# A helical minibinder at the phenylalanine loop of an FMN reductase-like protein

The most distinctive residue of this site is a phenylalanine, set in a loop between a pair of glycines and a pair of prolines. It belongs to the target, an NADPH-dependent FMN reductase-like domain-containing protein from Micromonosporaceae, and the binder is an 88-residue, three-helix miniprotein. All structures and outcomes here are computed, with each effect judged by comparing predicted interfaces, and nothing is measured.

Target sequence: MSRIVVVSGNPRPGSRTSVLAIAVGEALGEKTGGFPPTVIEVGELGAGLLTPGDEATAAAVTALREAEVLVVATPTYKGSYTGVLKVLLDQLPAQALAGKTAVPVVTAGVPPQAAAAEALLRQLLTELGADVADGLPVVESDLPETKAIADRYAEAYSNRTAS

Starting binder: SNDEEEAREIVREFTRAYRRARRVLNELRRRGDRENKRRLRRAMTEALDDVYDYAEKYESGEMSSEEFREKVRASIDRLREVIEIVRQ

All three binder helices gather around that phenylalanine, the target's Phe35, while charged side chains reach for the target's Arg3, Glu26, Glu30 and Glu44. Each trial makes one mutation in the parent sequence, meaning the best design so far.

## The loop and the neighbouring helix

The first trial changes binder tyrosine 52 to leucine. This helix 2 tyrosine lies against the target's Arg3 and Phe35 and hydrogen-bonds to the backbone of Phe35 and Pro36. The thing to know about this mutation is that it weakens the predicted interaction. Leucine keeps the packing but cannot make the hydrogen bonds. The binder's Val11 and Phe14 also lose contacts, and a new bond from its Thr15 to the target's Gly34 backbone apparently does not compensate.

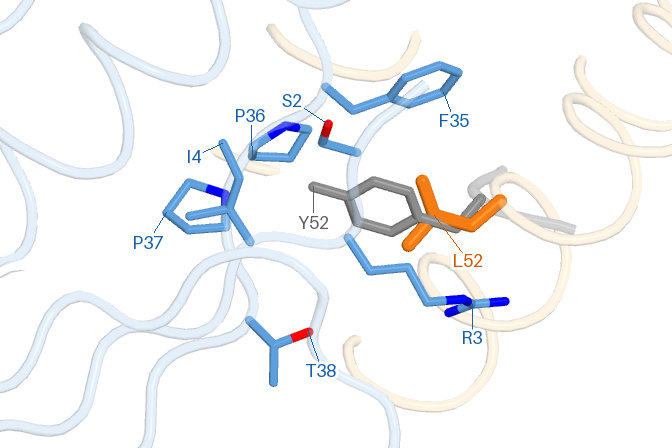
Tyrosine 52 to leucine near the target's Arg3, Phe35 and Pro36, with the old side chain gray, the new one orange and target residues blue. These views use one predicted model apiece and draw its polar contacts as dashes; some don't hold up in repeat predictions, and the text doesn't count them.

Next the binder is altered in helix 1, tyrosine 18 to threonine, where the ring rests on the target's Pro36. Its predicted grip is thereby greatly loosened. The model can no longer place the binder with confidence. Aromatic rings stack well on proline, and a short, branched threonine probably cannot supply that surface.

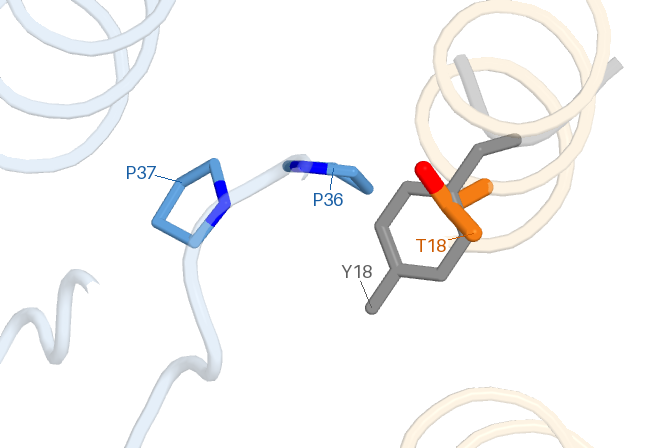
Tyrosine 18 to threonine beside the target's Pro36 and Pro37.

One turn along, binder arginine 22 to phenylalanine replaces a side chain that leans on Ile22 of a target helix and forms a salt bridge with its Glu26. This variant is predicted to bind far worse. No reliable arrangement emerges, but a rigid ring seems a poor substitute for a flexible chain with a charged tip.

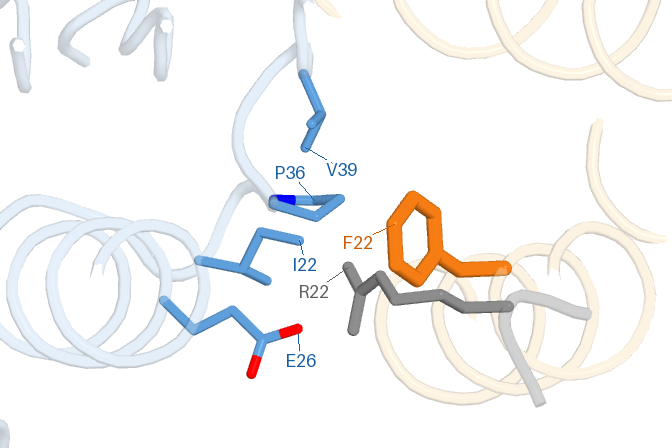
Arginine 22 to phenylalanine with the target's Ile22, Glu26, Pro36 and Val39.

## Around Phe35

Binder valine 51 to proline changes a helix 2 residue that touches the target's Phe35. The mutation weakens the modelled interaction. Proline still reaches Phe35, so the likelier cost is to the helix, since proline lacks the amide hydrogen that helical bonding needs.

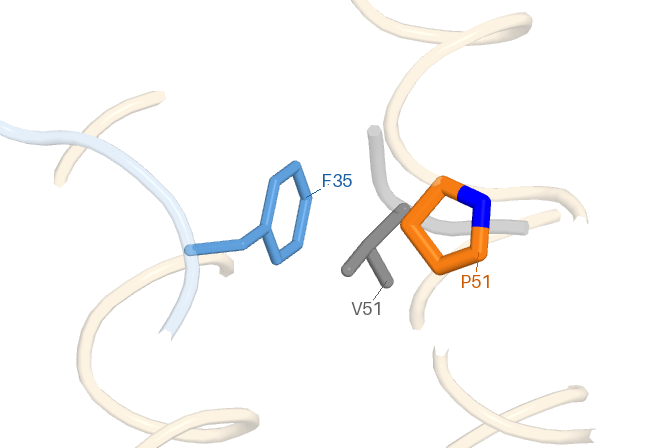
Valine 51 to proline next to the target's Phe35.

Binder tyrosine 52 to tryptophan puts a larger ring where the tyrosine packs on the target's Arg3 and Phe35 and bonds to the loop backbone. The predicted grip stays about as it was, and the tyrosine is kept. Tryptophan loses those bonds but spreads across the target's Met1, Ser2, Arg3, Gly34 and Phe35, while the binder's Val11 and Ala55 let go of Met1. Broader packing plausibly makes up for the missing bonds, something leucine is too small to offer.

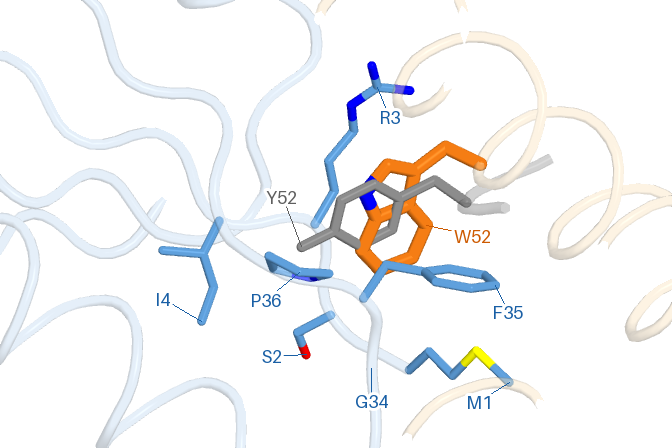
Tyrosine 52 to tryptophan among the target's Met1, Ser2, Arg3, Gly34 and Phe35.

In helix 1, binder phenylalanine 14 to leucine replaces a ring spanning the target's Phe35 and Pro36. This variant is expected to bind worse. Leucine reaches only Phe35, the binder's Thr15 and Val11 also lose contacts, and its Tyr52 trades a backbone bond at the target's Phe35 for one at Ser2. The larger ring probably helps seat its neighbours on the loop.

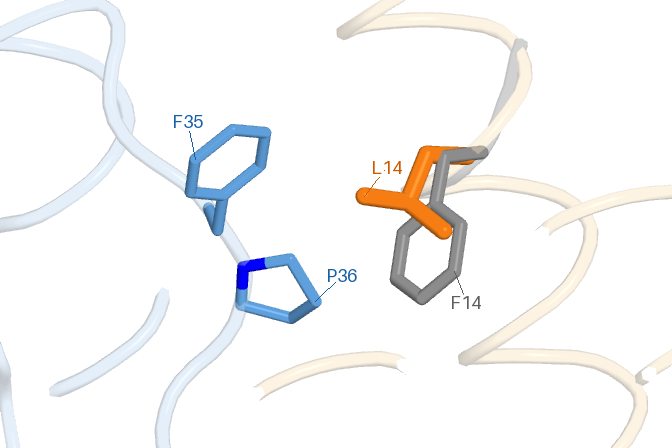
Phenylalanine 14 to leucine against the target's Phe35 and Pro36.

## The charged flanks

Binder arginine 29 to lysine concerns a helix 1 residue that only grazes the target's Pro13, Gly14 and Glu44. The mutation leaves the predicted interaction essentially alone, and the parent sequence stands. Lysine just brushes Glu44, the binder's Lys37 loses its salt bridge there, and its Phe68 picks up the target's Met1. So peripheral a position probably notices little when one positive residue replaces another.

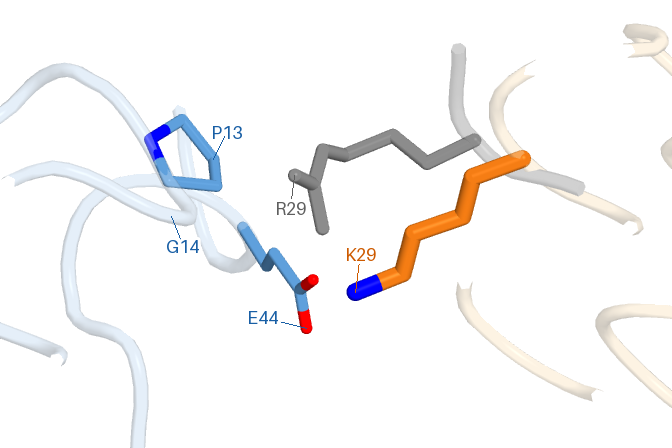
Arginine 29 to lysine near the target's Pro13, Gly14 and Glu44.

The binder is then altered by arginine 22 to alanine, at the side chain that meets the target's Ile22 and Glu26. Its computed grip is drastically loosened, and the complex has no dependable geometry. With phenylalanine failing too, bulk alone seems insufficient here. Arginine's reach, its charge or both may matter.

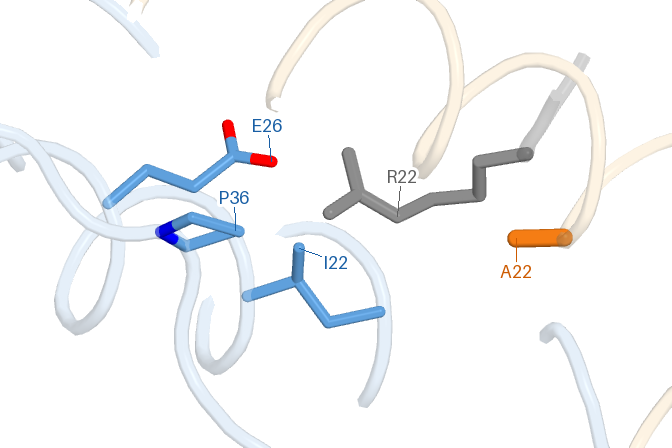
Arginine 22 to alanine with the target's Ile22, Glu26 and Pro36.

Binder aspartate 49 to glutamate lengthens the helix 2 partner of the target's Arg3. Here the prediction is for worse binding. The salt bridge survives, but the carboxylate lies near the target's Glu66, and the binder's Tyr52 loses its bond to the Phe35 backbone. Repulsion and that disturbed neighbour may both contribute.

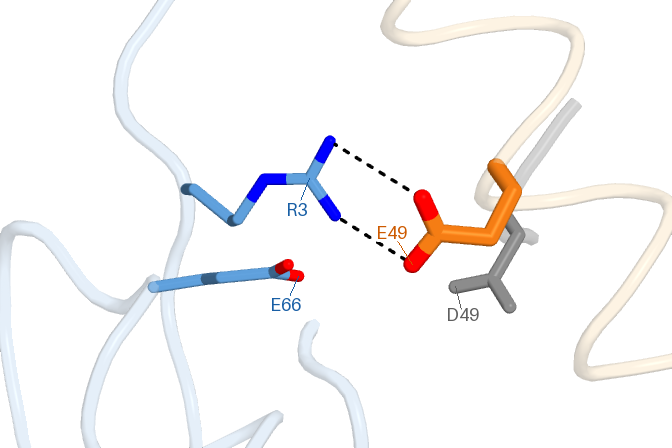
Aspartate 49 to glutamate with the target's Arg3 and Glu66.

## The loop backbone and its prolines

Binder tyrosine 52 to phenylalanine removes only the hydroxyl from the residue that packs on the target's Arg3 and Phe35 and bonds to the loop backbone. The mutation severely weakens the predicted interaction, leaving the binder's placement uncertain. Phenylalanine has neither tyrosine's bonding group nor tryptophan's breadth, which may explain the loss, though not why leucine suffers less.

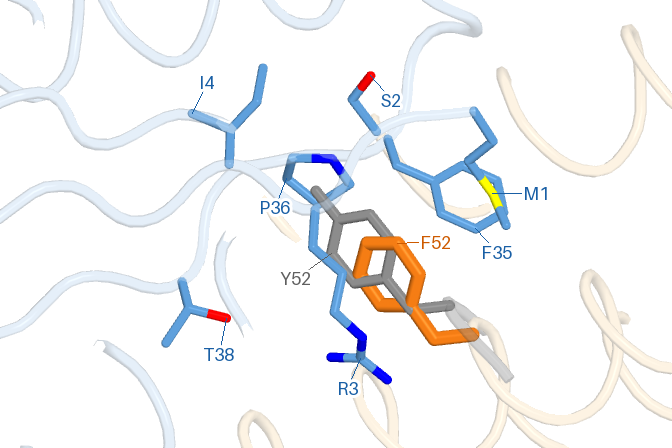
Tyrosine 52 to phenylalanine near the target's Arg3, Ile4, Phe35 and Pro36.

Binder tyrosine 18 to histidine changes the ring lying on the target's Pro36. The predicted grip is thereby tightened, and this becomes the parent sequence. Histidine still rests on Pro36, while the binder's Arg22 gives up its salt bridge to Glu26 and gains packing on the target's Val39. Set beside threonine, this suggests the proline favours a flat ring, with a compact one perhaps letting Arg22 settle differently. It also suggests that the Glu26 bridge is not the whole of that arginine's value.

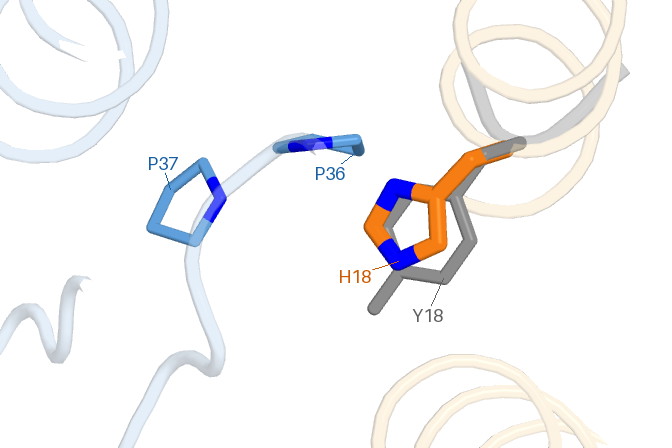
Tyrosine 18 to histidine beside the target's Pro36 and Pro37.

With His18 in place, binder leucine 48 to asparagine changes a helix 2 residue packed against the target's Pro36 and Thr38. This variant is predicted to bind better and is carried forward. Asparagine hydrogen-bonds to Thr38 and to the backbone of the target's Pro37. Where the loop runs into a strand, the target offers polar groups that an amide can satisfy and leucine can only cover, which probably accounts for the gain.

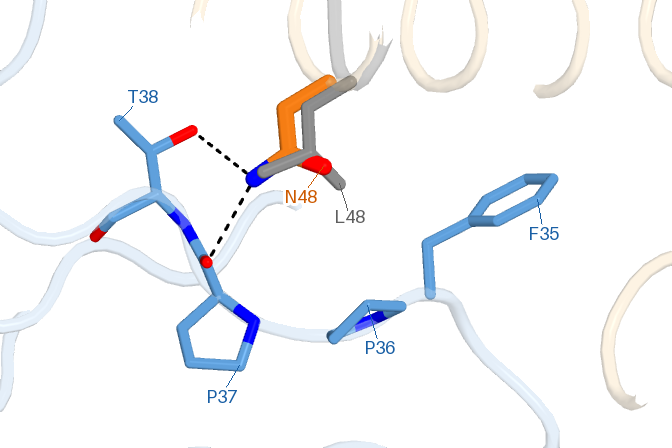
Leucine 48 to asparagine along the target's Phe35, Pro36, Pro37 and Thr38.

## Toward Glu41 and Glu44

The parent sequence now carries His18 and Asn48. Binder lysine 37 to phenylalanine replaces a helix 2 residue that forms a salt bridge with the target's Glu44. The modelled interaction is much the same, and the lysine stays. The ring packs against Glu44 instead, the binder's Arg22 returns from Val39 to Glu26, and its Asn48 shifts its backbone bond from Pro37 to Pro36. The lysine's bridge seems dispensable, perhaps because the binder's Arg41 also pairs with Glu44.

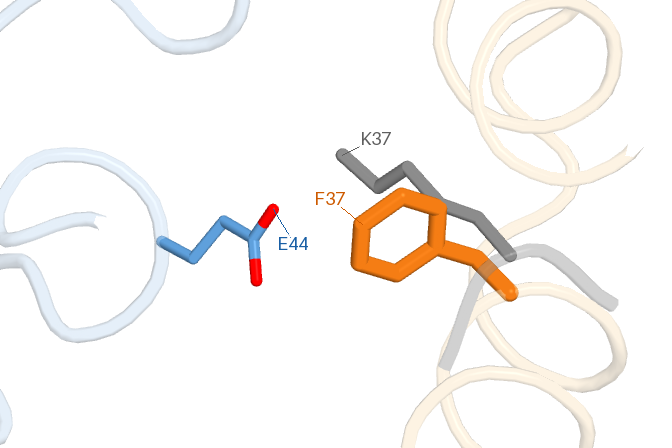
Lysine 37 to phenylalanine beside the target's Glu44.

The binder is next altered by leucine 25 to arginine, at a helix 1 position with no consistent target contact. Its expected grip is loosened. The arginine does form a salt bridge with the target's Glu41, but the binder's Arg22 swaps Val39 for Glu26 and its Arg41 stops packing on Glu44. Those same shifts accompany the previous trial at no net cost, so the contacts do not explain this loss. Leucine may help support the binder's own fold.

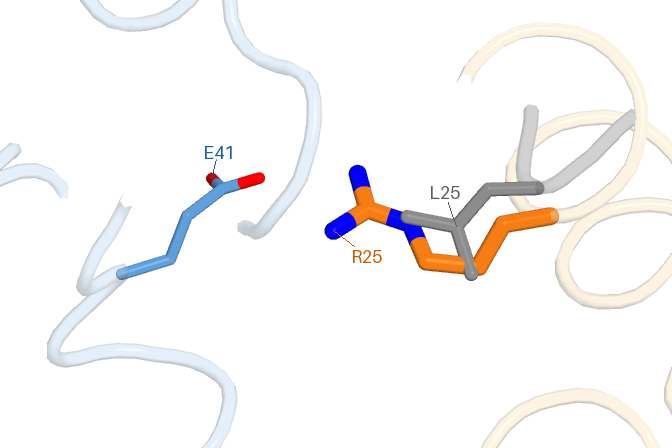
Leucine 25 to arginine with the target's Glu41.

## The target's N-terminus and the binder's first helix

Binder tyrosine 52 to phenylalanine is now tried in the current parent sequence, where the tyrosine packs on the target's Ser2, Arg3 and Phe35 and bonds to the backbone of Ile4, Phe35 and Pro36. The variant is predicted to bind far worse. The ring still touches Arg3 and Phe35, but the hydrogen bonds vanish, and the binder's Val11 and Phe14 lose contacts too. In both backgrounds, then, a ring of this size appears to need its hydroxyl.

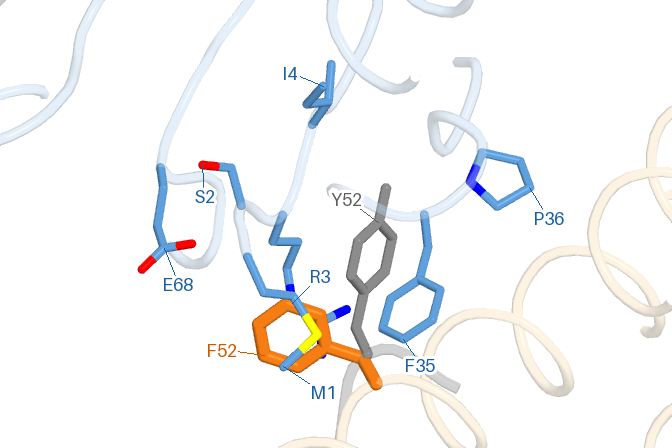
Tyrosine 52 to phenylalanine near the target's Ser2, Arg3, Ile4, Phe35 and Pro36.

Binder glutamate 6 to alanine changes an early helix 1 residue that makes no lasting contact with the target. The mutation leaves the predicted interaction about where it was and is not kept. Alanine stays clear of the target too, and it suits a helix, so there is probably little to disturb.

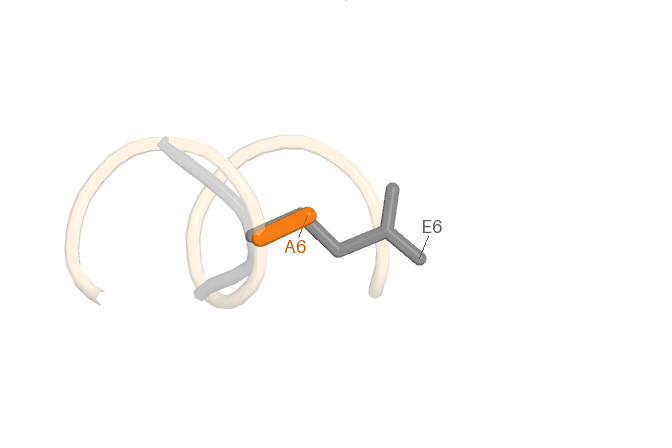
Glutamate 6 to alanine, with no target residue close enough to draw.

## What the target asks of a binder

The best design combines tyrosine 18 to histidine with leucine 48 to asparagine. Its interface is confidently modelled, and it is predicted to bind far better than the starting binder.

Final binder: SNDEEEAREIVREFTRAHRRARRVLNELRRRGDRENKRRLRRAMTEANDDVYDYAEKYESGEMSSEEFREKVRASIDRLREVIEIVRQ

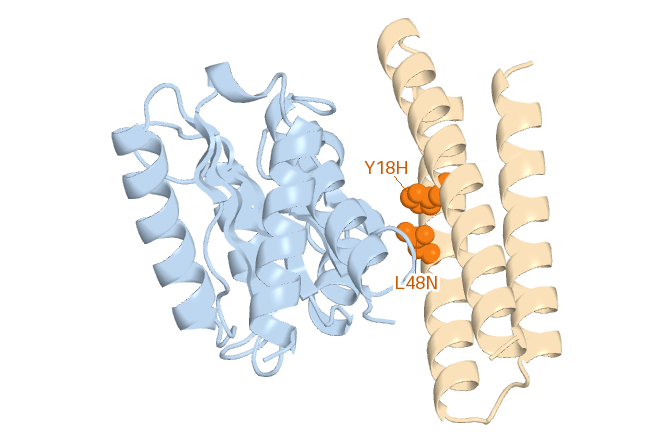
The whole final complex, with the target pale blue, the binder pale orange and the side chains that differ from the start as orange spheres.

The predictions favour a hydrophobic pocket for the target's Phe35, built from the binder's Val11, Phe14, Val51, Tyr52, Phe68 and Val72. They favour rings against the target's Pro36, with phenylalanine at binder position 14 and histidine at 18. The exposed backbone nearby suits hydrogen-bonding partners, namely Asn48 and Tyr52 on the binder, and among the replacements tried only tryptophan stands in for that tyrosine.

On the flanks, the models prefer the binder's Arg22 against the target's Ile22 and Val39, and its short Asp49 opposite Arg3. Binder positions 6, 29 and 37 tolerate the changes tried. The predictions argue against proline within helix 2, smaller non-aromatic side chains at 14 and 18, and phenylalanine or leucine at 52. They also warn against assuming that another salt bridge will help, since arginine at binder position 25 makes one and still lowers predicted binding.